The binder, a nanobody, covers a surface of helix, strand and loop in the C-terminal part of an HTH deoR-type domain-containing protein from Erysipelotrichaceae. All structures and binding effects described here are computed, and none has been measured.

Target sequence: MLTEERHQKLLNLVNTNQTVSTQELVDHLDTSESTLRRDLLELESKGLLWRIRGGAKARNIAGMNDNDSRVSARRTHNAPEKKKMAEFASQLIEPGDTVYIDGGTSTEFLIEQIQQKDAFYITNAIFHANKLAAKGFSVSLVGGQYKGVTETIIGEEACEFLGKYNFSIGFFGTNGVSQSGFTTPDISEGMLKRKAISRCQKSYVLADPSKFHLQQRVTFANPEDCTVITTKSADDLEGVIDMIALDKQQRKPA

Starting binder: QVQLQESGGGLVQAGGSLRLSCAASGTISSNSRMGWYRQAPGKERELVASIKGISQIIYADSVKGRFTISRDNAKNTVYLQMNSLKPEDTAVYYCAVRNMSDDIFEEDLLYWGQGTQVTVSS

Folding the sequences together gives this model.
């Protein structure tokens, strides 16, 4: 069977069933798991399906999820809190650091506060890259598929790009923080966030309290994988997540 | 493969101190998370403390202020200083290393030590 024919059959199965397991695809396509894994990676990179745990999901273009609110609307939400967190986070960057900065509105405020020009910055966000370059900083933009809603780069090629780096420090946004960890509504954003976090020596999530006790569709990191920078912590989360709470100087003593 | 060897357990009176050490064989990433878990008879294994790198630390609420975790990456060794020990701290203490998978579809790699007994008498 030609690769193009196999891909078309794979896409037909995924689009017909909406969600298919790896085993279902193996059975229907009479191919190896290793071949199928490669096919799924390629088809996702082309934006033709979503890979999920143990299988694949149809890309629902007509039902695109509004949980990824437009960037401009999110920019004004909780701005005083985001500014306070950004001021603290910017002070964590040291000369010689290789810094990853995730896309998102919380990290936009971080870009505004950054003063360390002797560090090397990498980002998947167009706005962040433009702003850092305009400030005279050394910046690399992750290459890959452009996601217009968030103005970020995502996908397999973006993950491969990140795999070539070792970051001394990384800063991330999240759509939810709970005892189960850090979550986002979009699998492709989750894949990239996880890849970047795995390459960081130190990982910080900037999350105001409105993100607490929310659990979105995709878990991209476990509670222990990142330190949260926030204004006020939550007692139940402090037992499982390292938190820096900025209001009243209160990271409470252990 | 990573192999873990705990040391420093034993019997101590309430209010006393112990220092646990865990040496890892082979090379582990500085990005890995090393930590201590404990299991008392009839209870589930629970996190005590863990550290990523040398600075990103989590403590269980029951040990905050009494226990201190630290890590020497050059020696691939994690330490747990346990002060103000209580009978409730009596358990087998296990060292663990967790390497975060870089693929959301793959499980993290998790390695366990054999455990060391800590007994706190009243």
């Amino acid at each position: 069977m030609l690769t193009e024919e196999r891909h078309q059959k794979l896409l037909n199965l995924v689009n017909t069933n909406q969600t298919v397991s790896t085993q279902e695809l193996v059975d229907h396509l009479d191919t190896s798991e290793s071949t199928l894994r490669r096919d799924l990676l390629e088809l996702e990179s082309k934006g033709l399906l979503w890979r999920i745990r143990g299988g694949a999901k149809a890309r629902n273009i007509a039902g695109m999820n509004d949980n990824d609110s437009r960037v401009s609307a999110r920019r004004t939400h909780n701005a005083p809190e985001k500014k306070k967190m950004a001021e603290f986070a910017s002070q964590l960057i040291e000369p010689g650091d290789t810094v990853y900065i995730d896309g998102g509105t919380s990290t936009e405020f971080l870009i505004e506060q950054i003063q360390q020009k002797d560090a090397f910055y990498i980002t998947n966000a167009i706005f962040h890259a433009n702003k850092l370059a305009a400030k005279g900083f050394s910046v690399s933009l992750v290459g890959g598929q452009y996601k217009g809603v968030t103005e970020t780069i995502i996908g397999e090629e973006a993950c491969e790009f990140l795999g070539k780096y070792n970051f001394s420090i990384g800063f991330f946004g999240t759509n939810g923080v709970s005892q189960s960890g850090f979550t986002t509504p979009d699998i492709s954003e989750g894949m990239l966030k996880r890849k970047a976090i795995s390459r960081c020596q130190k990982s910080y999530v900037l999350a105001d309290p409105s993100k607490f006790h929310l659990q979105q569709r995709v878990t991209f990191a476990n509670p222990e994988d990142c330190t949260v920078i926030t204004t006020k912590s939550a007692d139940d989360l402090e037992g499982v997540i390292d938190m820096i709470a900025l209001d009243k100087q209160q990271r409470k003593p252990a | 493969q990573v192999q873990l060897q705990e040391s420093g357990g034993g019997l101590v009176q309430a209010g006393g101190s112990l220092r646990l050490s865990c040496a890892a064989s082979g090379t582990i990433s500085s990005n890995s998370r090393m930590g201590w878990y404990r299991q008392a008879p009839g209870k589930e294994r629970e996190l005590v403390a863990s550290i990523k790198g040398i600075s990103q630390i989590i403590y269980a609420d029951s040990v905050k202020g009494r226990f201190t975790i630290s890590r020497d990456n050059a020696k691939n060794t994690v330490y747990l200083q346990m002060n103000s020990l209580k009978p409730e701290d009596t358990a087998v203490y296990y060292c663990a290393v967790r390497n975060m998978s870089d693929d959301i579809f793959e499980e993290d790699l998790l390695y366990w030590g054999q455990g060391t007994q800590v007994t706190v008498s009243s």

Numbering runs sequentially along each chain, without an antibody scheme. Replacements are always in the binder, and residues numbered above 122 belong to the target. At the start, CDR1 lies by S198, Q201 and E224, CDR2 reaches K202, S203, T227 and D242, and CDR3 follows the helix bearing R194 and K195. Each variant is built on the running best and compared with it.

The first variant combines S30R, I57L and F105L, whose original residues only graze Q201, D242 and M191, respectively. Its predicted affinity goes down. R30 and L57 remain marginal, and L105 loses its hold on the target. The smaller leucine may cover less hydrophobic surface, but such faint contacts explain little. The starting design remains the running best.

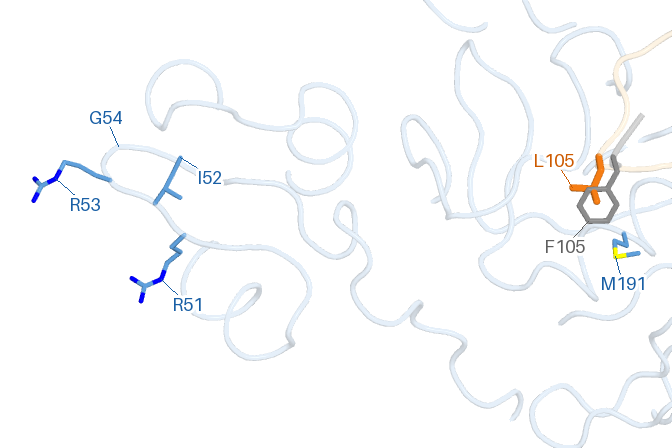
F105L near target residues R51, I52, R53, G54 and M191, with the old side chain gray, the new one orange and the target's residues blue. Only one of the repeated predictions is pictured each time, with dashes for its possible hydrogen bonds; only those that persist from model to model count as bonds in the text.

D102E and D103N alter CDR3, where D102 forms a salt bridge with K195 and D103 brushes R194. Together they increase the binder's predicted affinity. E102 keeps the K195 bridge, adds one to R199 and rests against S198, while N103 stays peripheral. Binder K52 also gains a hydrogen bond to the C200 backbone. Glutamate's extra methylene probably lets it span both basic residues. Both replacements are carried forward.

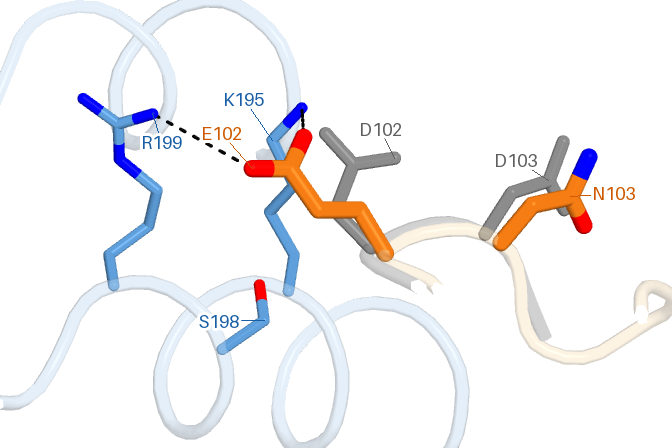
D102E and D103N with target residues K195, S198 and R199.

I58K replaces a CDR2 isoleucine lying against E224 and D242, and comes with E102D at the bridge to K195 and R199. According to the prediction, the pair makes the binder worse at holding the target. K58 trades the isoleucine's packing for a hydrogen bond to the V240 backbone and forms no salt bridge, despite the nearby acids. D102 no longer reaches S198 or R199. Either loss could be responsible, and neither replacement is kept.

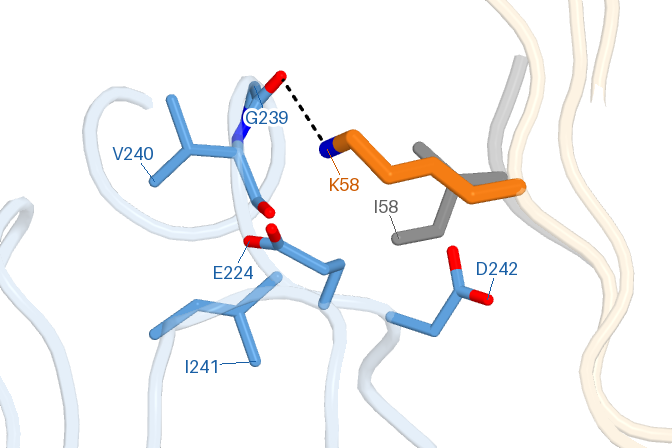
I58K with target residues E224, V240, I241 and D242.

The next variant carries N31T, I58L and S101A. N31 hydrogen-bonds to the S198 backbone, I58 contacts E224 and D242, and S101 bonds to R194 through its own backbone. For predicted binding, the combination is beneficial. T31 sits against C200 and Q201, L58 against V240 and D242, and A101 preserves the backbone bond, which needs no hydroxyl. K52 gains a bond to the I197 backbone, and E102 settles against R199. A closer fit is plausible, though no single replacement can be credited. This becomes the running best.

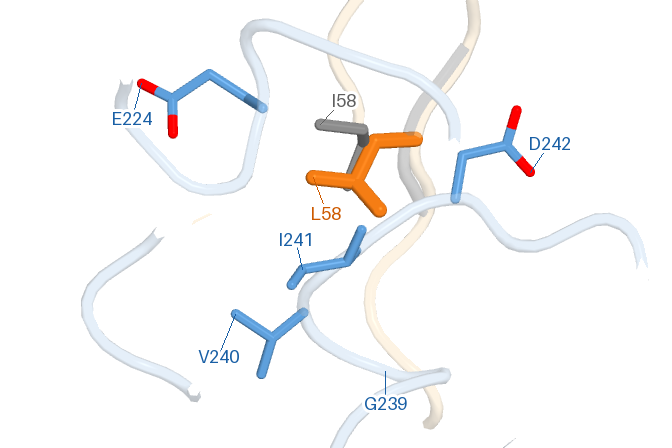
I58L with target residues E224, V240, I241 and D242, the old binder laid onto the new pose.

R33K changes a CDR1 arginine that contacts E224 and bonds to its backbone, while L58P changes the leucine against V240 and D242. The resulting sequence is predicted to bind much more loosely. K33 reproduces the arginine's contacts, but P58 retains only D242, and the packing of E102 against R199 is lost. Proline is short and lacks a backbone NH, so it may both uncover V240 and distort the binder's strand. The variant is discarded.

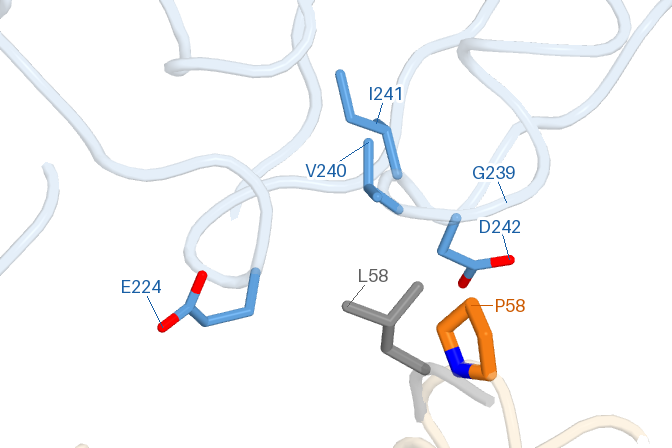
L58P with target residues E224, V240, I241 and D242.

R98S, F105R and E107L all fall in CDR3. R98 forms a salt bridge with E224, F105 now rests on I187, and E107 makes no lasting contact with the target. Predicted affinity goes down sharply. The complex cannot be modelled reliably, so no new contacts can be assigned. Removing the charge that pairs with E224 and putting a charge beside hydrophobic I187 are both plausible causes. The running best is unchanged.

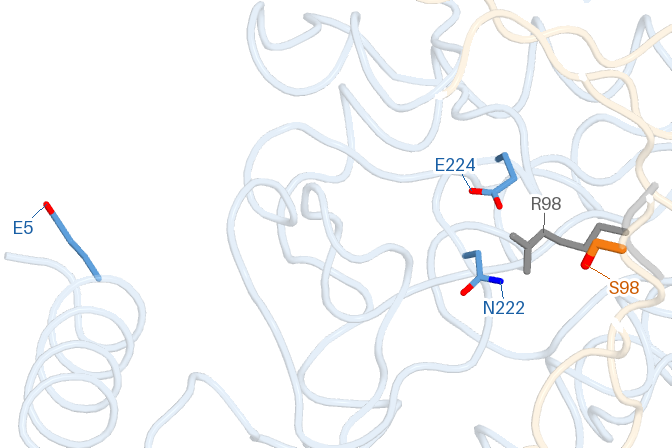
R98S with target residues E5, N222 and E224.

Q56K is paired with E107D. Q56 lies along K202 and S203 and hydrogen-bonds to T227 and the S203 backbone, whereas E107 has no regular target partner. The change greatly decreases predicted affinity, again leaving no trustworthy bound arrangement. Lysine cannot accept hydrogen bonds as an amide does, and it may be repelled by K202. This variant and the previous one both alter E107, however, so a role for it in shaping CDR3 remains possible. Neither replacement is retained.

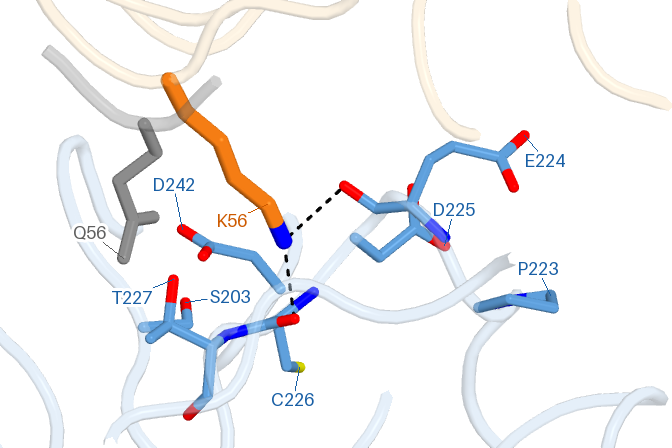
Q56K with target residues S203, D225, C226, T227 and D242.

S30D, Y59H and A101V replace a serine skimming Q201, a tyrosine with no persistent target contact, and the alanine whose backbone bonds to R194. In the prediction, they leave the binder less able to hold the target. D30 gains a hydrogen bond to Q201, H59 stays unengaged and V101 keeps the backbone bond, but E102 loses its packing against R199. The branched valine may nudge the neighboring glutamate out of place. The set is dropped.

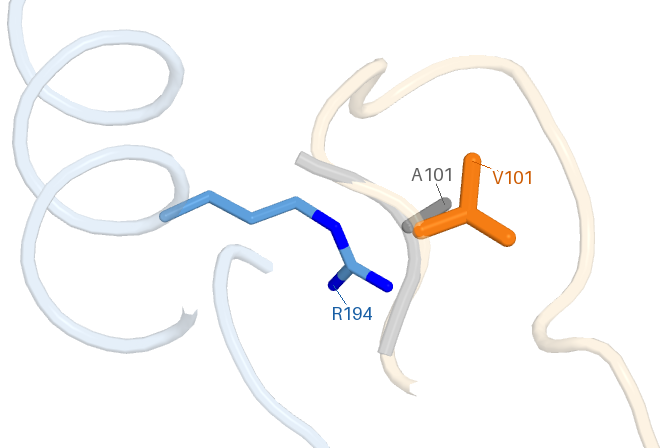
A101V with target residue R194.

T31N and E102D restore starting residues where T31 contacts C200 and Q201 and E102 spans K195, S198 and R199. The pair is harmful to predicted binding. N31 keeps the threonine's contacts and adds hydrogen bonds to the S198 and C200 backbones. D102, however, reaches only K195, and binder I104 slips off G190 and F220. Both returns to aspartate have now fared worse, which suggests that length matters at 102. T31 and E102 stay.

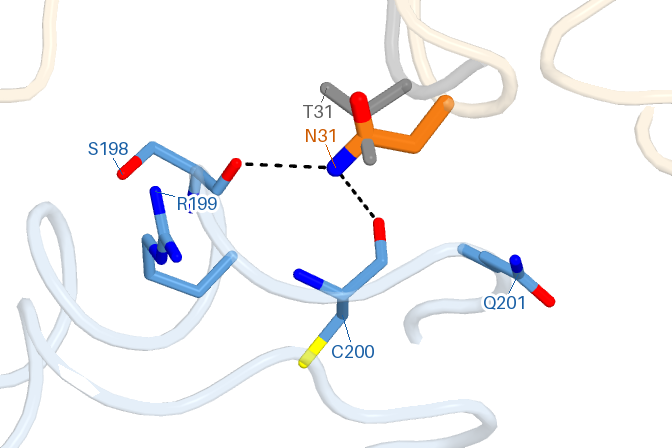
T31N with target residues S198, R199, C200 and Q201.

Q56I and I57M replace the glutamine bonded to S203 and T227 and the isoleucine at the edge of D242. This sequence is expected to bind more loosely. I56 touches only K202, and M57 makes no stable contact. An aliphatic side chain cannot supply the amide's hydrogen bonds, which probably accounts for the decline. The running best stands.

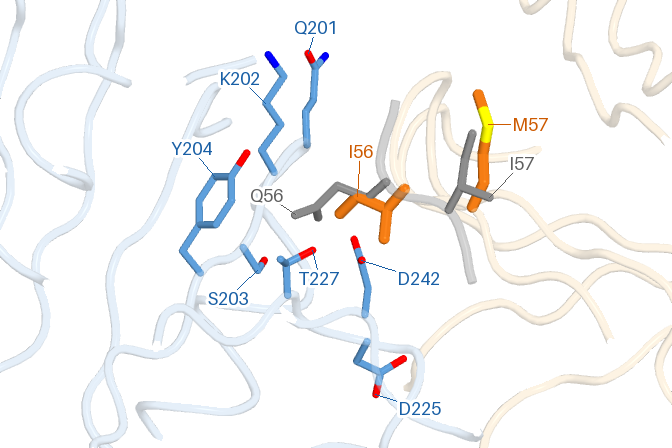
Q56I and I57M with target residues K202, S203, T227 and D242.

Q56N shortens that same glutamine, and R98K replaces the arginine bridging to E224. Predicted affinity for this variant goes up. N56 leaves K202 and S203, keeps the bond to T227, and gains a bond to the C226 backbone and contact with D242. K98 bridges to both E224 and D225. These gains apparently outweigh the loss of K52's bonds to I197, C200 and S203, although their separate contributions are unknown. Both replacements enter the running best.

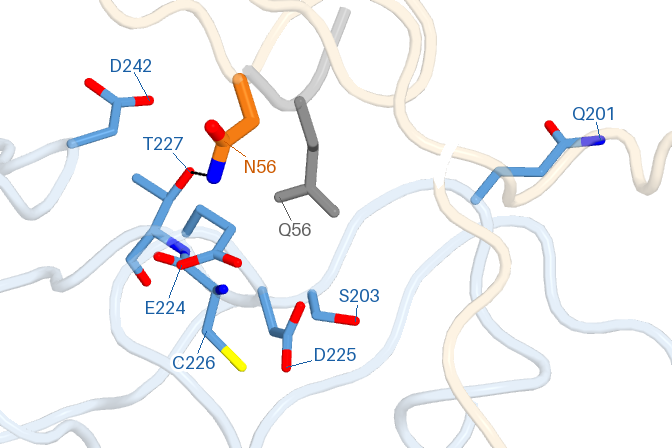
Q56N with target residues S203, C226, T227 and D242.

G53K and I57R add positive charge to CDR2, where G53 does not engage the target and I57 grazes D242. They decrease the binder's predicted affinity. K53 contacts and hydrogen-bonds to Q201, but R57 forms no salt bridge with D242, and N56 loses contact with that residue. Losing glycine's backbone freedom may shift the loop enough to cancel the benefit of the new bond. The variant is set aside.

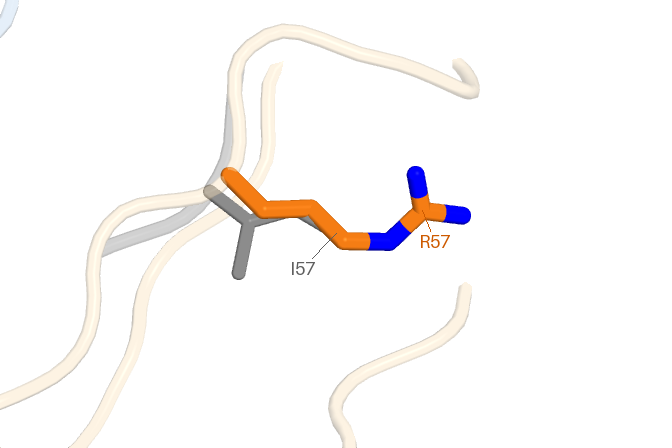
I57R, with no target residue close enough to be drawn.

A101Q and N103K flank E102, with A101 bonded through its backbone to R194 and N103 only brushing it. According to the prediction, they make the binder worse at holding the target. Both positions keep those contacts, but K98 loses its bridge to D225 and E102 its packing against R199. That packing also disappeared with valine at 101, so bulk there may displace CDR3, and K103 may additionally be repelled by R194. Neither is adopted.

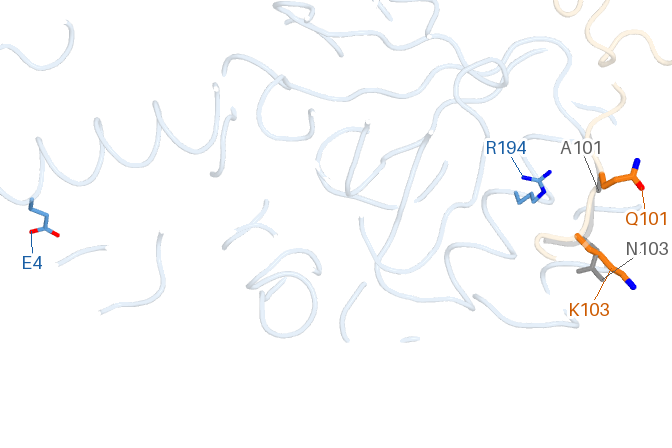
A101Q and N103K with target residues E4 and R194.

L58I is combined with E106S. L58 now lies against E224, V240, I241 and D242, while E106 has no consistent partner on the target. For predicted binding, the change is harmful. I58 retains only E224, N56 loses contact with D242, and S106 remains unengaged. Leucine branches farther from the backbone than isoleucine, which probably lets it reach this loop better. L58 and E106 remain.

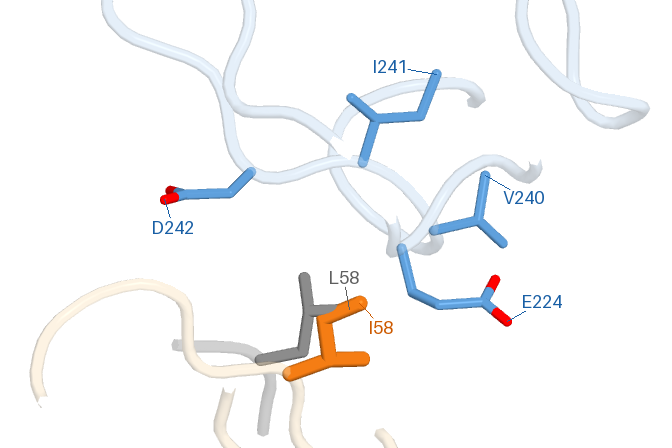
L58I with target residues E224, V240, I241 and D242.

The overall best design carries N31T, Q56N, I58L, R98K, S101A, D102E and D103N. Its interface is modelled with confidence, and it is predicted to bind far better than the starting design.

Final binder: QVQLQESGGGLVQAGGSLRLSCAASGTISSTSRMGWYRQAPGKERELVASIKGISNILYADSVKGRFTISRDNAKNTVYLQMNSLKPEDTAVYYCAVKNMAENIFEEDLLYWGQGTQVTVSS

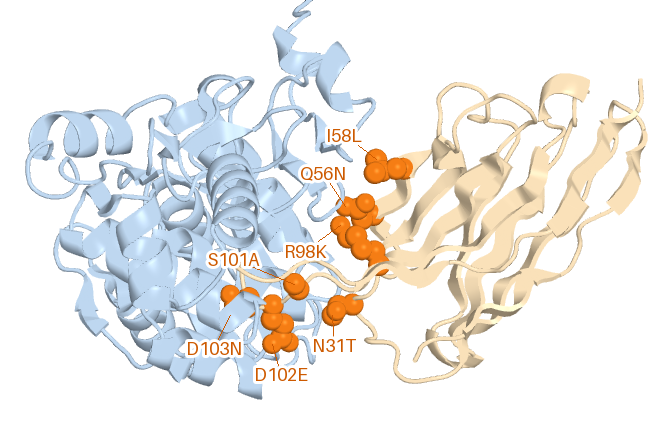
The whole final complex, with the target pale blue, the binder pale orange and side chains that differ from the start as orange spheres.

The predictions favor a CDR3 that matches the target's charges: glutamate at 102 for K195 and R199, lysine at 98 for E224 and D225, and D108 for R194 and N222, although D108 also lies near the like-charged D225. Hydrophobic M100 lies along R194, I197 and S198, I104 covers I187, G190, M191 and F220, and F105 adds contact with I187. M100, I104 and D108 were never varied. A small residue suits 101, where the backbone does the bonding. In CDR2, the predictions favor a short amide at 56 for C226 and T227 and leucine at 58 for the V240 to D242 loop, with K52 bonding to the D225 backbone. In CDR1, T31 rests on C200 and Q201, and R33 holds E224.

Because replacements were always made in groups, the cautions are inferences. The predictions disfavor aspartate at 102, bulk at 101, loss of the positive charge at 98, lysine or isoleucine at 56, and proline, lysine or isoleucine at 58. F105 and E107 are best left alone, and extra hydrogen bonds from positions 30, 31 or 53 bring no net predicted gain in variants that also lose contacts elsewhere.